A binder for this site on a PTS EIIB type-1 domain-containing protein from Bacillota had to reconcile two kinds of chemistry. Exposed loops offered nonpolar groups that could be shielded from water, but among and around them lay backbone polar groups, a histidine and basic side chains, all costly to bury without a partner.

The target sequence was: MFRFLILKLGLETPGREADDAESKLYSKQEFREKQAAKGENKYVIVAAAYLEGLGGKENIIDVTNCATRLRVSVKDVSLVKPDGFFKEKGAHGLVKNGTALQIIVGLTVPKVREEFEKLVR

The starting design, a 71-residue minibinder, was: SDEDEEWEEFDEMFRHFLRAIRRELRQLYRAVRNGDVRRARRLAREIRDDFAIMLAEFYEFIEERRRRRAQ

Modelled complex:
């Protein structure tokens, strides 16, 4: 179910118009540039979204992680967005225990934590 | 290559998972030895969920690579 999308991106080369070579080269190069930017930015984007959901950097007391979870202590839990916000941003969920929060990130959590810490500094 | 880089990143994530889960398992064992039933139950649920997440993400990684090779 997950991976029928984009199956033709690498194999489909437009080769029929009078500007085929220019169109093909230009389109292929632009596509690669967008993919590279995506790859470099994805952990930054996710970390920034989680920080917003936690009430911004002024709300953060402490950050650690475990096997799949980003563990964050916050000053004011009323600023923390609901579970659905984090799920929309790719998390498996959010667990609250007072001002101690756990964002269930998954296996990428070390990379997400690294970028999260940079944003909180 | 791109495939080699993906495997290196996957290996790094798996090694991190192993270190973290080992710590959690030791904590569970100590909670059991100390008779701390509430802590032991919480840790057991967390460990179960961590494995479920790891397995789901392993499956997704393998399926994505399988689909790319079938193209």
């Amino acid at each position: 179910m997950f991976r029928f999308l984009i199956l033709k991106l690498g194999l489909e080369t437009p080769g029929r118009e009078a500007d085929d070579a220019e169109s093909k080269l230009y389109s292929k190069q632009e596509f690669r540039e967008k993919q590279a930017a995506k790859g470099e930015n994805k952990y930054v984007i996710v970390a920034a979204a989680y920080l917003e959901g936690l009430g911004g950097k002024e709300n953060i007391i402490d950050v650690t992680n475990c096997a799949t979870r980003l563990r964050v202590s916050v000053k004011d839990v009323s600023l923390v967005k609901p579970d659905g916000f984090f799920k929309e941003k790719g998390a498996h969920g959010l667990v609250k225990n007072g001002t101690a929060l756990q964002i269930i990130v998954g296996l990428t959590v070390p990379k997400v934590r690294e970028e999260f810490e940079k944003l909180v500094r | 290559s791109d495939e080699d880089e993906e495997w290196e990143e996957f290996d790094e994530m798996f090694r991190h998972f192993l270190r973290a889960i080992r710590r959690e398992l030791r904590q569970l064992y100590r909670a059991v030895r100390n008779g701390d039933v509430r802590r032991a139950r919480r840790l057991a649920r967390e460990i179960r969920d961590d494995f479920a997440i790891m397995l789901a993400e392993f499956y997704e990684f393998i399926e994505e690579r399988r689909r790319r090779r079938a193209q």

The binder presented two helices. From the first, M13, F17 and A20 covered parts of the target loops bearing A67, T68 and L107, while E12 paired with target K111. From the second, E46 and D50 met target R69, and I53, M54 and E57 lay along target T68, H92 and L107. Each candidate was made from the best design so far, called the reference, and compared with it. All structures and binding effects described here, however credible, were computed and not measured.

The first candidate combined E46→R and E64→Q. E46 had formed salt bridges with target R69 and R71, whereas E64 had no stable contact. The candidate underperformed in silico. R46 placed a positive charge beside both arginines, and Q64 remained out of contact. Trading attraction for repulsion was the likely cause, although the two changes were not separated.

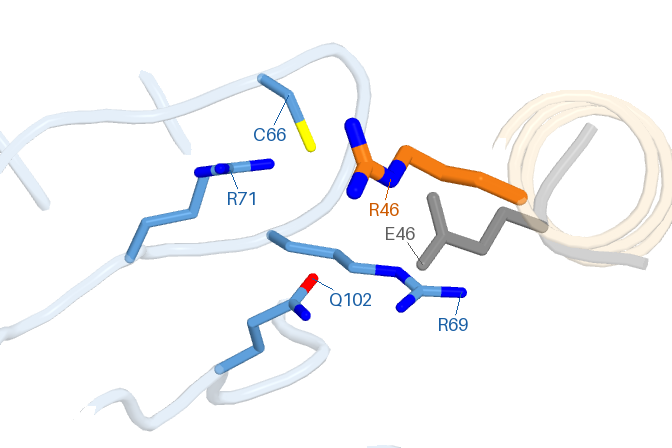
E46→R near target R69 and R71, with the old side chain in gray, the new one in orange and target residues in blue. Here and below, any dashes link polar atoms that lie close in one sampled model; only those that persist from model to model count as bonds in the text.

The change F14→L concerned a first-helix residue with no persistent contact with the target. It was superior by the score and became the reference. L14 only grazed target L107, but the binder shifted: its F10 came to rest on L107, its F58 left that residue, and its H16 lost hydrogen bonds to target N65 and the C66 backbone. The benefit probably arose indirectly, from how a smaller side chain let the helices settle.

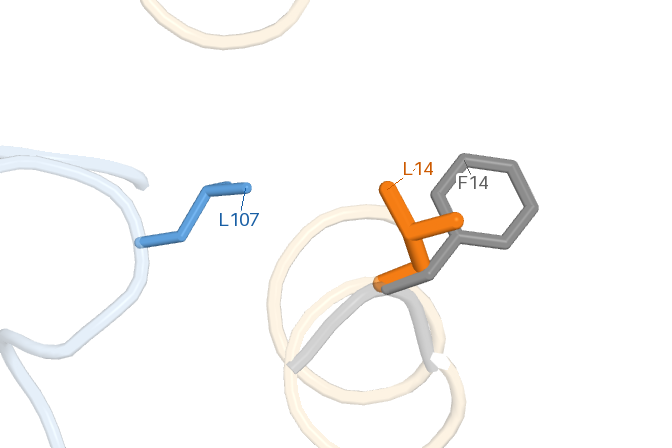
F14→L near target L107, with the old binder overlaid on the new pose.

I53→Q and E57→L were made together in the second helix. I53 had packed against target T68, H92 and I104. E57 had lain against H92, G106 and L107, hydrogen bonding to H92 and the L107 backbone. This candidate underperformed severely in silico, and no reliable binding arrangement was predicted. A polar amide may have suited the site of I53 poorly, and leucine could make neither of the glutamate's hydrogen bonds; either might have been responsible.

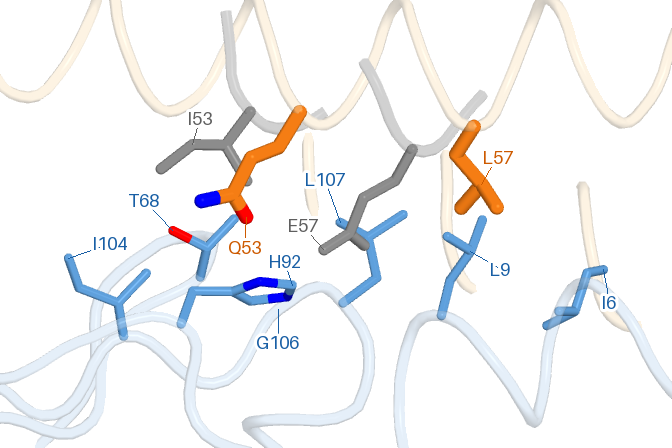
I53→Q and E57→L with target T68, H92, I104, G106 and L107.

Another candidate carried H16→N and I53→V. H16 had rested on target P110, and I53 on T68, H92 and I104. It outperformed the reference in silico, and both changes were carried forward. The smaller residues kept the same partners, while the pose shifted and binder D50 lost its salt bridge to target R69. These contacts did not explain the gain, nor could it be assigned to either change.

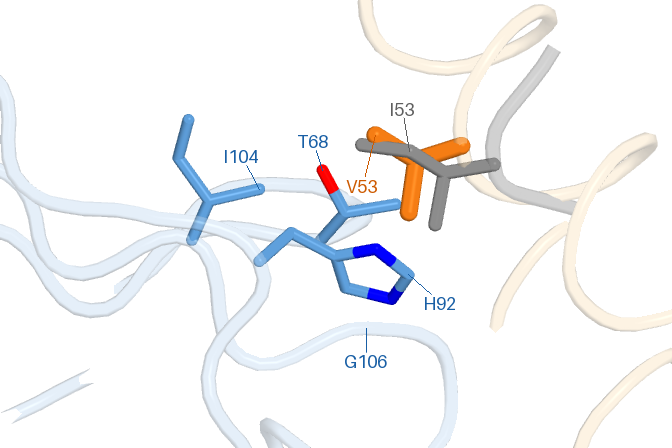
I53→V with target T68, H92, I104 and G106.

E5→R reversed a charge near the binder's amino terminus, where the glutamate had no regular partner. The score was essentially unchanged, and the reference stood. R5 merely brushed target F31, presumably leaving its charge mostly in water.

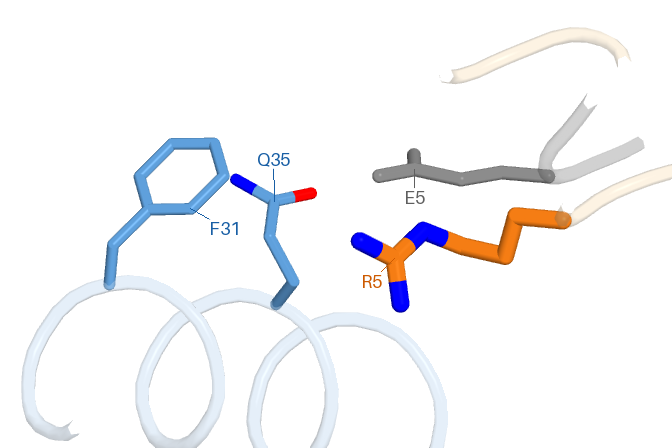
E5→R near target F31 and Q35.

F10→H and M13→L altered two first-helix residues that lay on target L107, with M13 also reaching T108. The candidate matched the reference in silico and was not adopted. In a shifted pose, H10 made only glancing contact with L107, while L13 kept both partners and added target K111. The changes may have offset each other, or both may have mattered little.

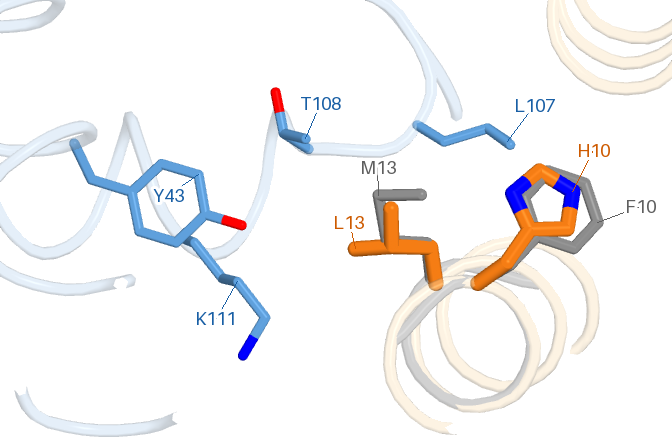
M13→L and F10→H with target L107, T108 and K111, the old binder overlaid on the new pose.

F10→Y was paired with V53→L. F10 had covered target L107, and V53 had sat against T68, H92 and I104. The pair was inferior by the score. Y10 still met L107, but L53 exchanged I104 for G106, the pose moved, and binder E57 no longer packed against target H92. Leucine branches farther from the backbone than valine or isoleucine and may have fitted less well, though the tyrosine's hydroxyl could also have contributed.

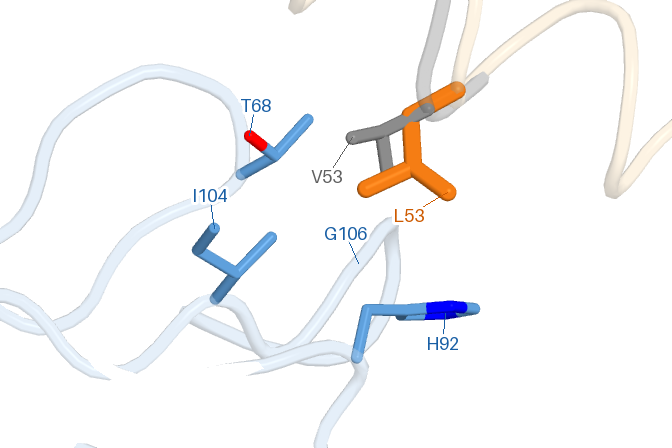
V53→L with target T68, H92, I104 and G106.

The next changes were M54→Y and E57→A. M54 had packed on target L107, and E57 had bridged H92 and the L107 backbone through hydrogen bonds. The candidate was greatly inferior by the score. Both new residues touched L107, but A57 offered neither hydrogen bond. Binder V53 also lost target H92, and binder E9 lost its hydrogen bond to target Y43. Removal of the carboxylate was a plausible cause, although the bulkier Y54 could not be excluded.

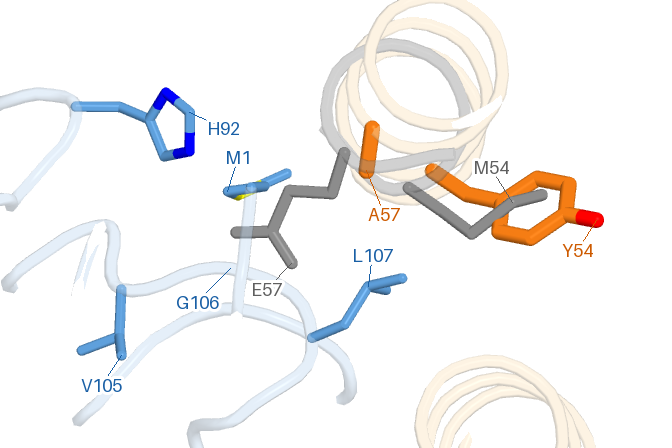
E57→A and M54→Y with target H92, V105, G106 and L107.

L25→I exchanged isomers at a first-helix position that had no lasting contact with the target. The candidate performed on a par with the reference in silico and was set aside. I25 also stayed clear of the target, so the altered branching apparently had little bearing on recognition.

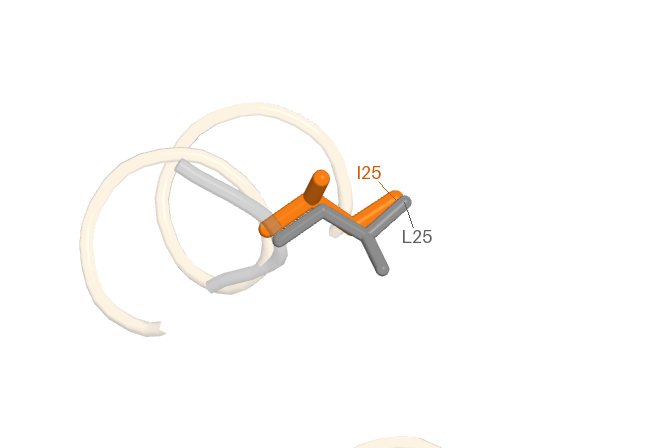
L25→I, with no target residue near enough to be drawn.

E24→R and E57→K turned two acidic residues basic. E24 had hydrogen bonded to the backbone of target A67, and E57 to H92 and the backbone of L107. The candidate underperformed by a wide margin in silico, and its placement on the target could not be predicted with confidence. Neither new side chain could accept hydrogen bonds as a carboxylate does, and both brought positive charge toward a site already bearing arginines. Their separate costs remained unknown.

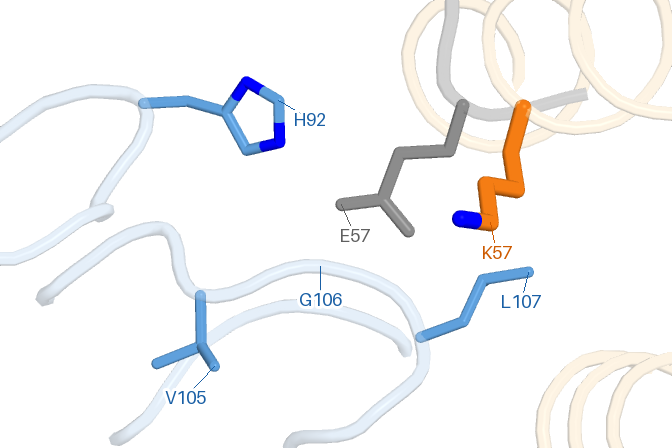
E57→K with target H92, V105, G106 and L107.

E24→F was then combined with V53→L, replacing the hydrogen-bond partner of the target's A67 backbone and the valine that met T68, H92 and I104. By the score, this candidate was far inferior. F24 packed on target C66 without the hydrogen bond, and L53 again traded I104 for G106. A new salt bridge from binder E5 to target R32 did not compensate. The deficit exceeded that of the earlier L53 candidate, suggesting a cost to losing E24, though the comparison was imperfect.

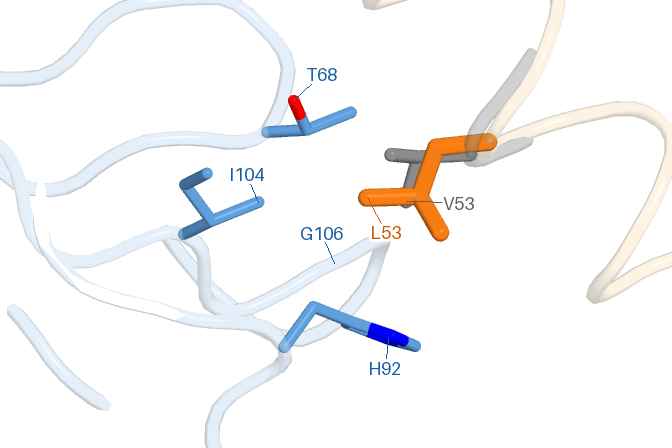
V53→L with target T68, H92, I104 and G106, the old binder overlaid on the new pose.

E12→Y and D49→Y acted on residues that formed salt bridges with target K111 and R69, respectively. The candidate underperformed in silico. Y12 scarcely reached K111, while Y49 packed against target I104. As the pose shifted, binder E46 and D50 picked up contacts with R69, the latter a salt bridge. The added aromatic surface and rearranged pairing evidently did not repay the loss of the two original ion pairs.

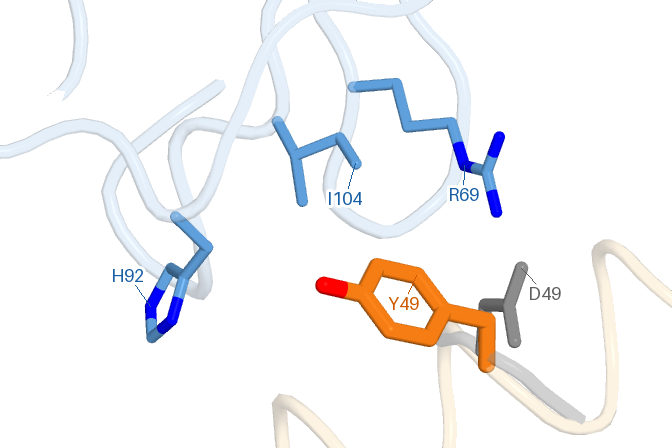
D49→Y with target R69, H92 and I104, the old binder overlaid on the new pose.

F10→M and A20→L modified first-helix residues resting on target L107 and A67, respectively. The result was superior by the score and became the reference. Each new residue kept its predecessor's partner in a shifted pose. Leucine may have covered A67 more fully, and flexible methionine may have adapted better to L107, but neither change was tested alone.

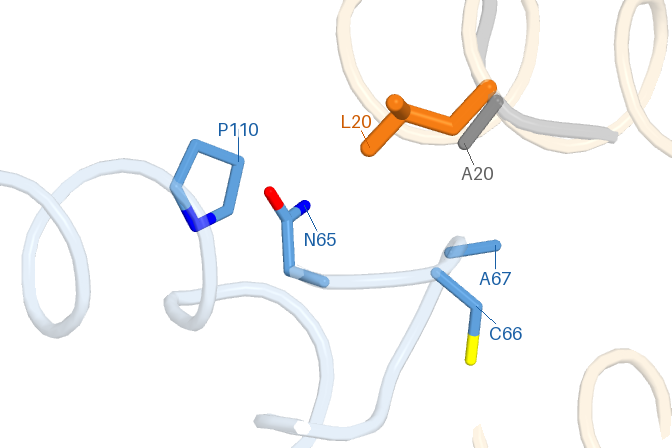
A20→L with target N65, C66, A67 and P110, the old binder overlaid on the new pose.

E5→R returned alongside M13→N. E5 now lightly touched target F31, and M13 lay on L107 and T108. The score did not distinguish this candidate from the reference, which was retained. R5 grazed target Q35, N13 kept L107 but lost T108, and binder E12 packed against target K111 as the pose adjusted. Position 13 thus seemed able to accept a small polar residue, perhaps because it remained partly exposed.

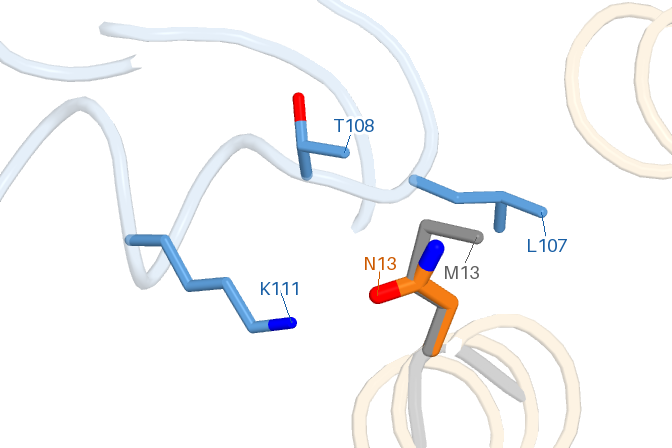
M13→N with target L107, T108 and K111, the old binder overlaid on the new pose.

D50→Q and M54→L were tried together. D50 had packed on target A67 and T68 and hydrogen bonded to T68, while M54 had covered L107. The candidate was equivalent in silico and was not kept. Q50 retained that hydrogen bond and added others to the A67 and T68 backbone, and L54 stayed on L107. In the shifted pose, binder E24 gave up the A67 backbone for a salt bridge with target R71. The new bonds may therefore have largely replaced an existing one.

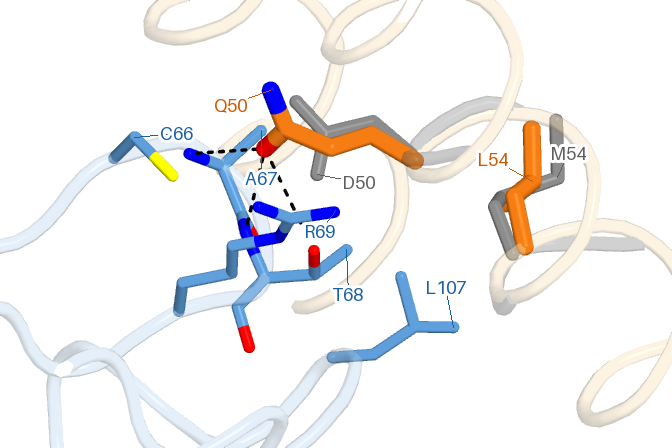
D50→Q and M54→L with target C66, A67, T68, R69 and L107, the old binder overlaid on the new pose.

E8→A and A52→E removed a charge from the first helix and added one to the second, at positions without steady partners on the target. The score stayed about level, leaving the reference in place. A8 just reached target I6, E52 made no stable contact, and binder V53 regained packing on target I104. Both positions were probably too peripheral to matter much.

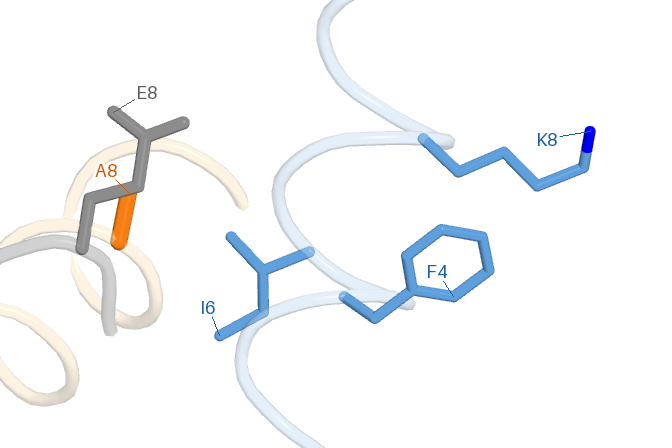
E8→A near target F4, I6 and K8.

D50→E and V53→I each added a carbon. D50 had engaged target A67 and T68, and V53 had packed on T68 and H92. The candidate tied with the reference in silico and did not replace it. The pose shifted, E50 added packing on target C66 and hydrogen bonds to the A67 and T68 backbone, and I53 reached target I104. The extra contacts brought no predicted gain, possibly because burying polar groups and ordering a longer side chain carried costs of their own.

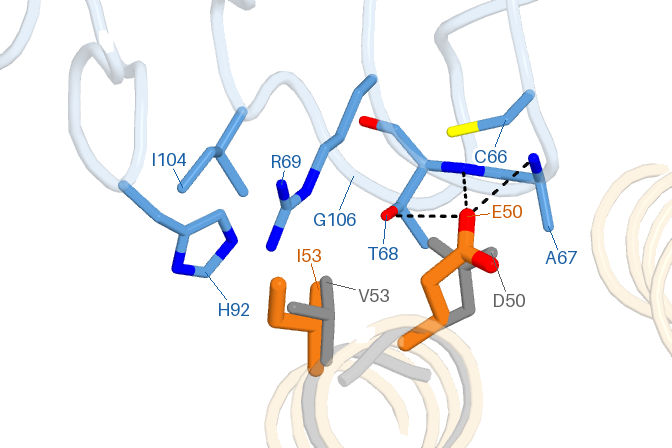
D50→E and V53→I with target C66, A67, T68, H92 and I104.

D2→Q neutralized a residue near the amino terminus that had only skimmed target F31. The result was comparable by the score, and the reference was kept. Q2 had no persistent contact, consistent with this end of the helix contributing little.

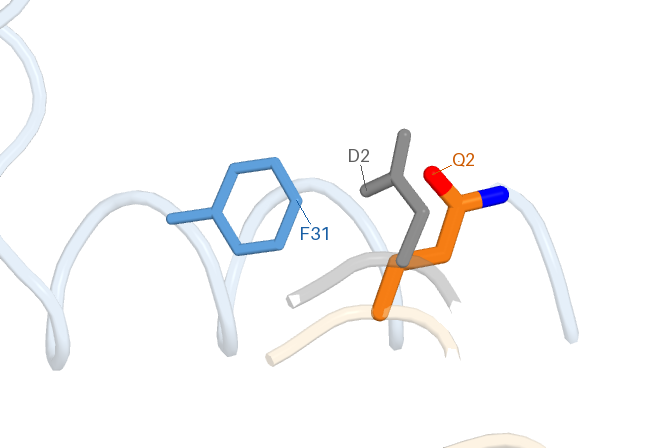
D2→Q near target F31.

The best design overall carried F10→M, F14→L, H16→N, A20→L and I53→V. It outperformed the starting design greatly in silico, and its interface was predicted with confidence.

Its sequence was: SDEDEEWEEMDEMLRNFLRLIRRELRQLYRAVRNGDVRRARRLAREIRDDFAVMLAEFYEFIEERRRRRAQ

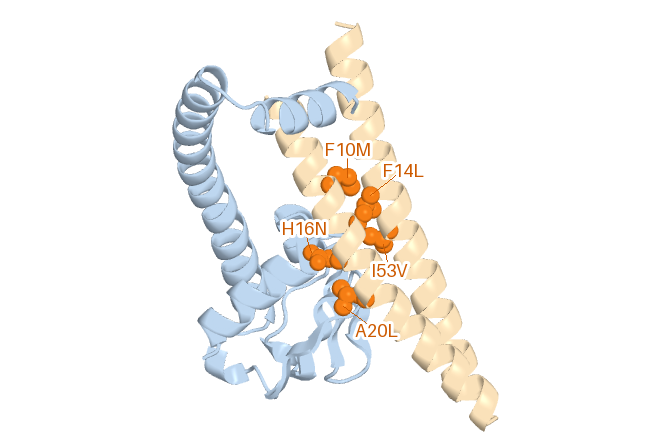
The final complex, with the target in pale blue, the binder in pale orange and side chains that differ from the start as orange spheres.

The predictions favored a binder that covered the target's loops with nonpolar groups and met the adjoining polar groups with suitable partners. Binder M10, M13, F17 and M54 surrounded target L107, L20 covered A67, and N16 rested on P110. Leucine was preferred to phenylalanine at position 14, the only gain traced to a single change. Position 53, against target T68 and H92, appeared to suit a beta-branched residue, valine or isoleucine; candidates with leucine or glutamine there fared worse.

Among polar residues, the predictions most consistently favored keeping E57, the partner of target H92 and the L107 backbone. Every candidate lacking it fell far behind, although each carried a second change. They also favored E24 near the target's A67 backbone, and acidic residues at positions 12, 46 and 49 opposite target K111, R71 and R69. Position 50 accepted aspartate, glutamate or glutamine, each hydrogen bonding to target T68. The changes to avoid were those that introduced positive charge beside the target's arginines or exchanged paired carboxylates for nonpolar or aromatic groups, while the changes tried at peripheral positions 2, 5, 8, 25 and 52 offered no predicted benefit.